User: How does this 75-residue minibinder sit on its target, a Mov34/MPN/PAD-1 family protein from Cellulomonadaceae?

Starting design: MSERDIRKLLDFLDKLKEENPGLYGRLAAYPGFDLIEKFRHLFDPDSDVSPEGKKKVFDILMKRVREFLEEEARQ

Target: MTDTSPQSWTIVVPRLVLRGMLNEAAAGGCTLETGGILLGHDDEAGGSTRLTAAGAPGPHAVREPRFFLRDLNHARMLAAQAWAHDRSQWVGEWHTHPLGHPVPSELDLRSYTSHVHDPELGFRRFISVIVASTVTGELTLGGWAVDGNTVQVADVKVVE

Advisor: All structures and binding outcomes here are predicted, not measured. On the binder's third helix, L35, K38 and H41 cover a hydrophobic patch formed by target F67, L69, L72 and L107. Binder D34 hydrogen-bonds to target S111, while binder E37 and D44 form salt bridges with target R110. Further along, binder S50 and G53 hydrogen-bond to target E64, and the fourth helix rests on target V62 and F67.

User: After A29Q+Y30M+D44S+R64L, does the binder bind more or less avidly?

Advisor: Far less avidly, the prediction suggests. Serine at binder 44 loses the salt bridge to target R110, and Q29 only grazes target E120, where alanine sits snugly. M30 gives up a faint contact with target R76, and L64 gains one with target L72. The lost charge pair is a plausible cause, though it is not isolated.

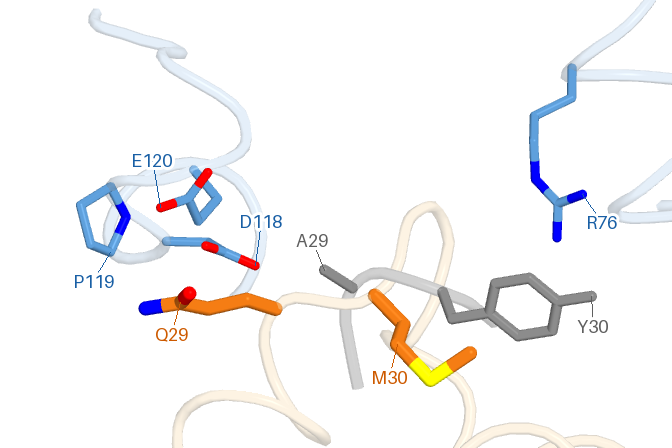
A29Q+Y30M near target R76, D118 and E120, with old side chains gray, new ones orange and target residues blue. Each close-up shows one of several predicted models, with close polar atoms joined by dashes; the text follows the consensus of the predictions, so the two can differ.

User: With A28N+D34H+K38L+G53K, does binding go down?

Advisor: Yes, predicted binding falls steeply, and the mutant has no reliable placement. In the starting design, binder D34 hydrogen-bonds to target S111 and binder K38 to the backbone of target F68. A leucine side chain cannot make the latter bond, and lysine at 53 may crowd target E64.

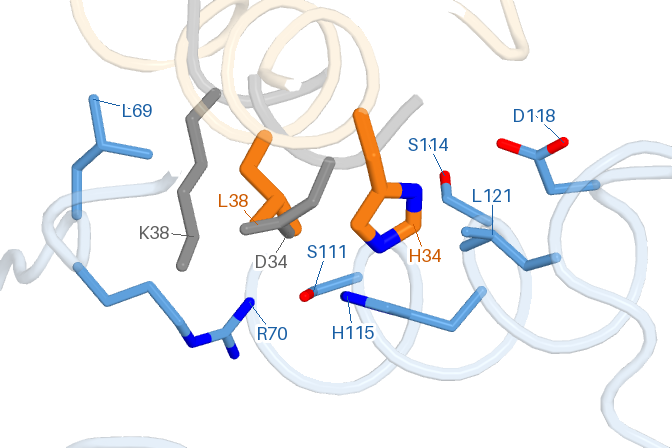
D34H+K38L laid onto the earlier pose, near target L69, S111 and H115.

User: How is binding affected by A29I+D34W?

Advisor: Very negatively in the prediction, which leaves the binding position uncertain. Binder A29 lies against target E120, and binder D34 against target H115. The larger, greasier replacements may fit this polar surface poorly.

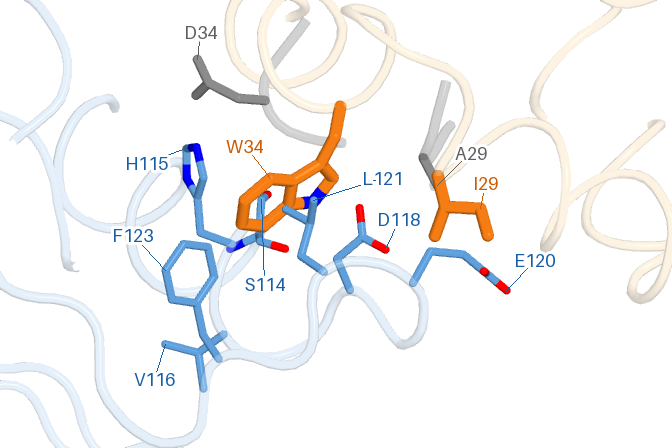
A29I+D34W laid onto the earlier pose, near target S114, H115 and E120.

User: What does F33Y+L35I+D48E+V49R do to binding?

Advisor: It is predicted to weaken binding greatly, with no dependable arrangement to inspect. Binder L35 normally nestles against target L69 and L72, and binder V49 against target E64 and F67. Different branching at 35 or a long, charged side chain at 49 could disturb that packing.

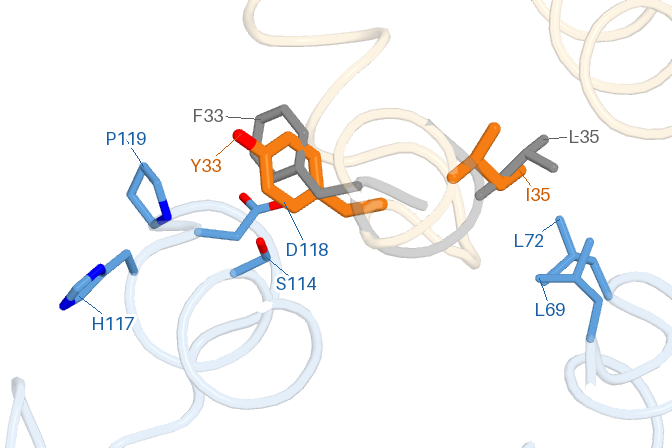
F33Y+L35I near target L69, L72, S114 and D118.

User: Is binding more or less avid after Y30K+D44M+D48N+V57M?

Advisor: Much less avid, as modelled, and the new contacts are uncertain. Methionine cannot replace binder D44's salt bridge to target R110, and it may be too long for binder V57's place against target V62 and F67.

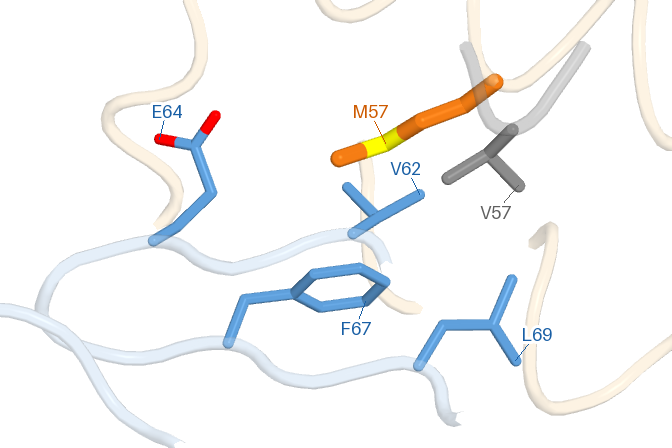
V57M laid onto the earlier pose, near target V62, E64 and F67.

User: Does binding drop with D48Y+K56R?

Advisor: Yes, it is expected to drop sharply, and no convincing complex emerges. Beforehand, binder D48 only brushes target R66, and binder K56 leans on target V62. These modest contacts do not explain so large a loss.

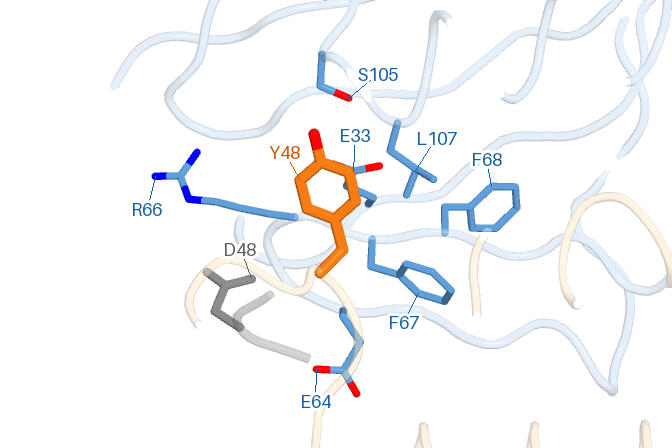
D48Y laid onto the earlier pose, near target E64, R66 and F67.

User: How does A29V+F33A affect binding?

Advisor: Positively, by prediction, so this mutant becomes the current lead. Binder V29 keeps the contact with target E120, while A33 trades phenylalanine's packing on target S114, D118 and P119 for a light touch on S114. In this complex, binder Y30 lies against target W90, H115 and L121, and binder D48 forms a salt bridge with target R66. Removing the ring may let the binder settle differently, but neither mutation can take sole credit.

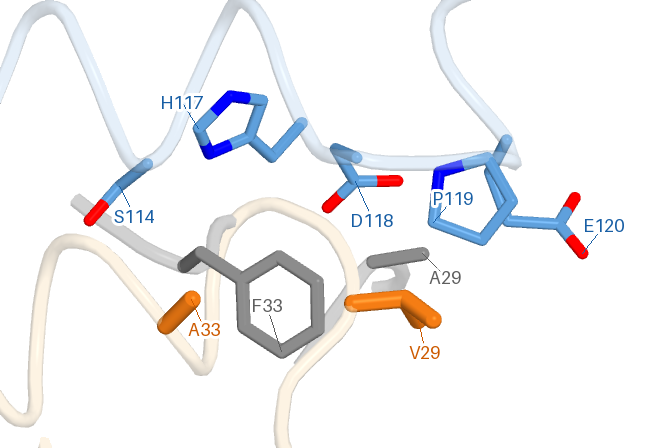
A29V+F33A near target S114, D118, P119 and E120.

User: What happens to binding with D34E+D48I?

Advisor: Computed binding becomes far weaker than the current lead's, with no trustworthy pose. Isoleucine removes the charge that pairs with target R66, and glutamate's extra carbon might strain the hydrogen bond to target S111 in this setting.

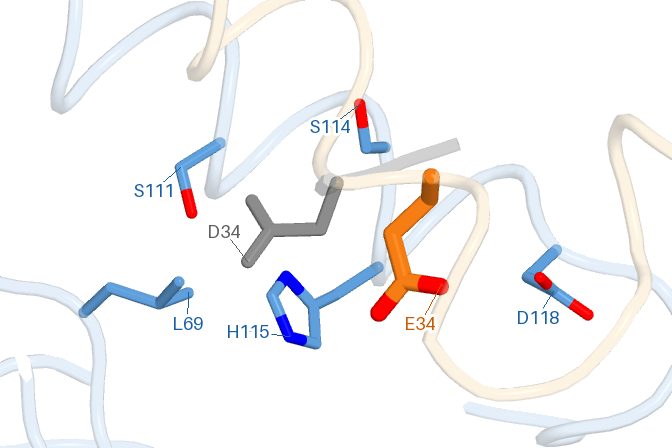
D34E laid onto the earlier pose, near target S111, S114 and H115.

User: After V29A+A33P, does the binder hold on more or less tightly?

Advisor: Less tightly, the prediction suggests. Binder A29 still meets target E120, and P33 gains packing on target S114, H115, D118 and L121, so the contacts do not explain the decline. Touching more of the target need not mean a better fit.

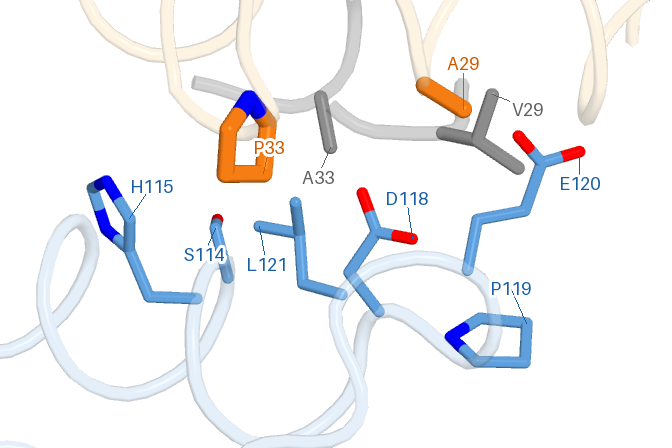
V29A+A33P near target S114, H115, E120 and L121.

User: Does A28V+Y30H+H41Y+R66K on the binder lower binding?

Advisor: Yes, predicted binding is far lower. Binder H30 loses tyrosine's packing on target W90, H115 and L121 and its backbone hydrogen bond to target D118, while binder P31 leaves target L72. Binder Y41 still covers target F67 and L107, and contacts at binder 28 and 66 are unchanged, making position 30 the likeliest suspect.

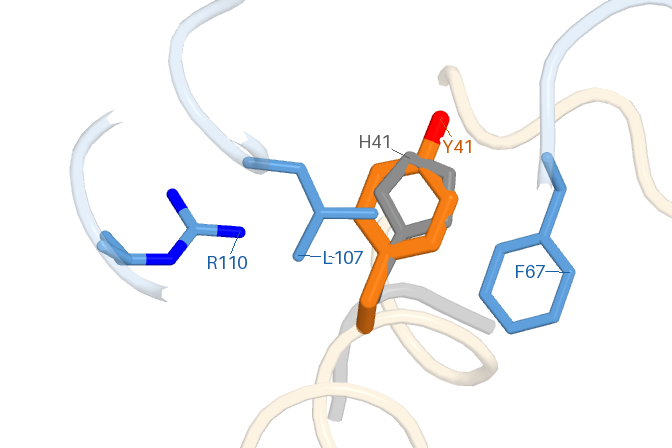
H41Y near target F67, L107 and R110.

User: How is binding affected by V29A+Y30F+A33F+P51E?

Advisor: Negatively, as modelled. Binder F30 exchanges tyrosine's contacts for a backbone hydrogen bond to target R76, A29 only skims target D118 and E120, and F33 rests on target D118. Binder 51 stays off the interface. Elsewhere, binder D34 gains a salt bridge to target R70 and binder E37 loses packing on target R110, suggesting a shift that costs more than it gains.

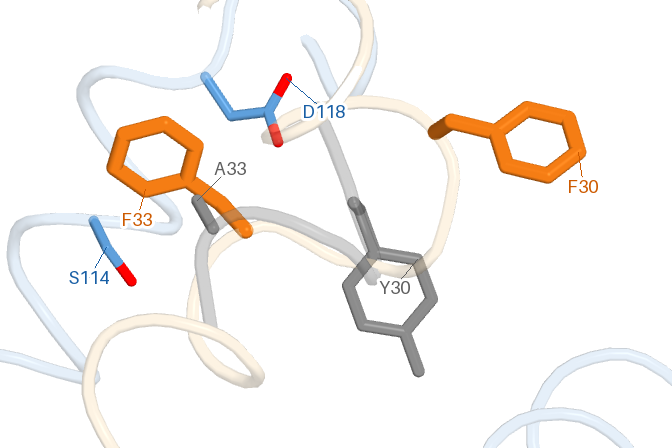
Y30F+A33F near target S114 and D118, with the old binder laid onto the new pose.

User: What does V29F+S50D do to binding?

Advisor: It severely weakens predicted binding. Binder S50's hydrogen bonds to target E64 give way to an aspartate close to that glutamate, where the negative charges probably repel. Binder 29 also moves from target E120 to L121, and binder D48 loses its salt bridge to target R66. New contacts with target R70 and R76 apparently do not compensate.

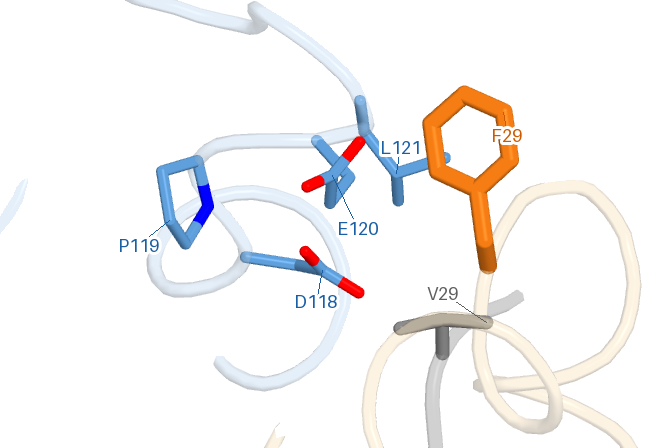
V29F near target D118, E120 and L121.

User: With E37K+K38M+D44E+D48S, is binding more or less avid?

Advisor: Far less avid, by prediction. Target R110 loses its salt bridges to binder 37 and 44 and faces a positive lysine instead, while binder S48 loses the bridge to target R66. Binder M38 keeps target F67 but lets go of target F68, L69 and L107. Binder V29 and D34 lose contacts too, so the damage looks widespread.

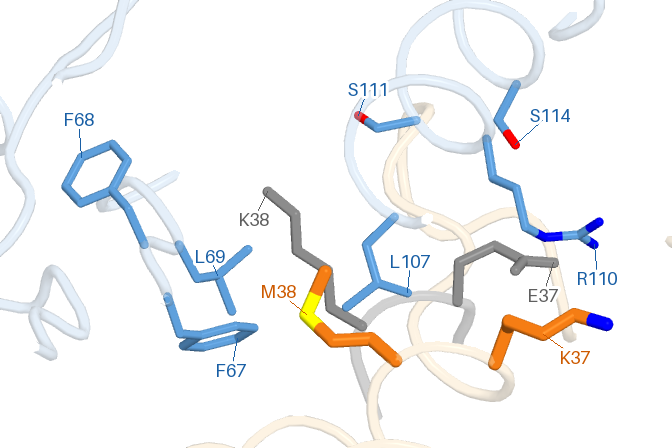
E37K+K38M near target F67, F68, L107 and R110.

User: Does binding go down after P31A+A33T+E37V+V49I?

Advisor: No, predicted binding goes up, and this mutant becomes the current lead. Binder T33 hydrogen-bonds to target S114 and packs against it and target H115, where alanine hardly reaches. A small hydroxyl-bearing side chain plausibly suits that polar spot.

Binder V37 gives up the salt bridge but still lies against target R110, I49 keeps valine's contacts, and A31 eases off target L72. Binder D34 gains a salt bridge to target R70, and binder V29 a backbone hydrogen bond to target R76. The gain belongs to the mutations as a set.

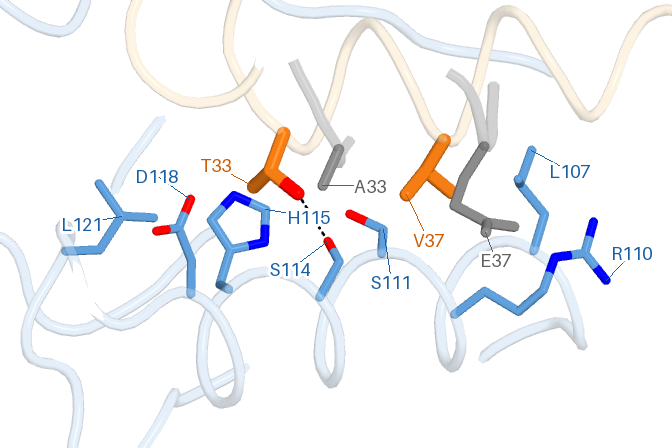
A33T+E37V near target R110, S114 and H115.

User: How does T33H+K38W+V57W+R64V affect binding?

Advisor: Very negatively in the prediction, with no credible placement. Tryptophans may overcrowd the area around target F67, where binder K38 and V57 fit. The side chains hydrogen-bonding to target S114 and N73, binder T33 and R64, are also replaced.

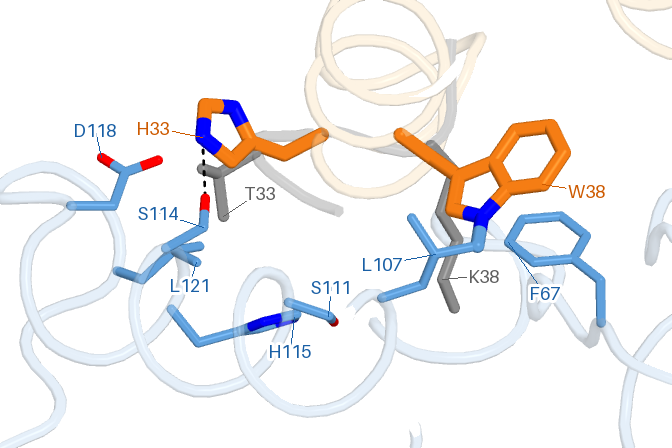
T33H+K38W near target F67, L107, S114 and H115.

User: What is the effect of Y30E+D34E+D44N+R64K?

Advisor: It weakens computed binding. Binder N44 loses the salt bridge to target R110, and binder T33 stops packing against target S114 and H115. These losses seem the likelier causes, since E34 retains target R70, S111 and H115, K64 retains target N73, and E30 gains a backbone hydrogen bond to target R76.

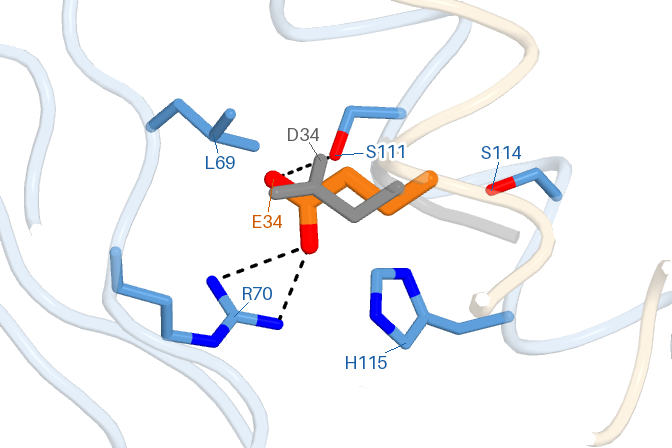
D34E near target R70, S111 and H115.

User: After I6F+V29A+T33F+D48E, does the binder bind more or less avidly?

Advisor: Apparently neither; predicted binding is about level, so the current lead stays. Binder F33 swaps threonine's contacts for packing on target D118 and P119 and a backbone hydrogen bond to D118. That may offset the lost bonds from binder 29 to target R76 and binder D34 to target R70. Binder E48 preserves the salt bridge to target R66, and position 6 stays off the interface.

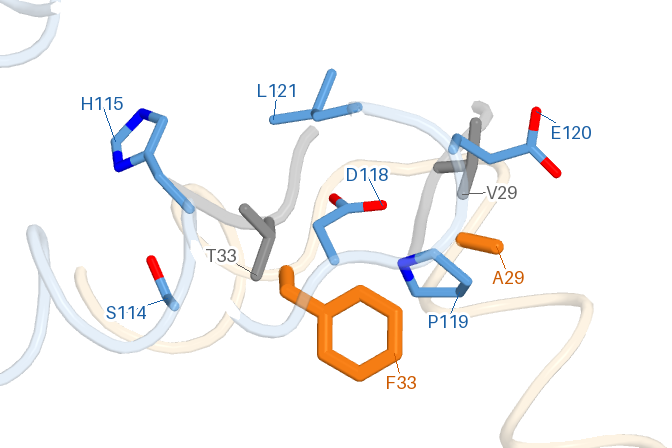
V29A+T33F near target S114, D118, P119 and E120.

User: Which design comes out best?

Advisor: The one carrying A29V+P31A+F33T+E37V+V49I relative to the start. It is predicted to bind far better than the starting design, with a confidently modelled interface.

Final design: MSERDIRKLLDFLDKLKEENPGLYGRLAVYAGTDLIVKFRHLFDPDSDISPEGKKKVFDILMKRVREFLEEEARQ

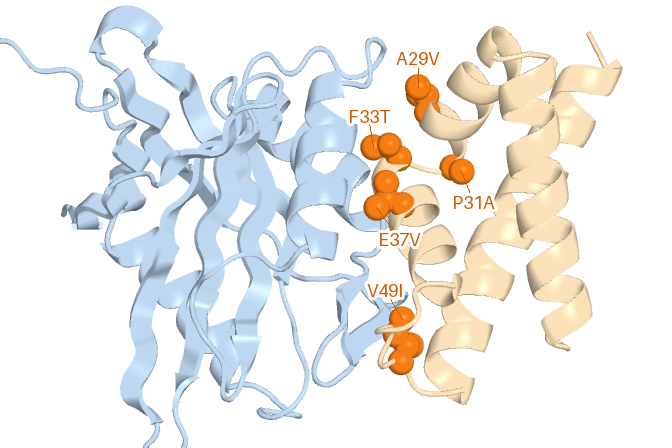
The final complex, with the target pale blue, the binder pale orange and side chains that differ from the start as orange spheres.

User: What does this target want from a binder?

Advisor: The predictions favor moderately sized side chains over target V62, F67, L69 and L107: hydrophobic ones at binder 35, 49 and 57, with H41 and K38 alongside. Lysine seems apt because its carbon chain packs while its tip can bond to the target backbone.

Around that patch, they favor aspartates at binder 34 and 44, facing target R70 and R110, and an acid at 48 for target R66. Binder S50 and G53 supply hydrogen bonds to target E64. Valines at binder 29 and 37 and threonine at 33 suit the best design, although phenylalanine at 33 appears in a comparable one.

The predictions disfavor mutants that put an acid beside target E64 or lysine at binder 37 beside target R110, replace binder K38 or D44, or add bulk at binder 34, 53 or 57. Because every mutant combines mutations, each of these preferences remains an inference.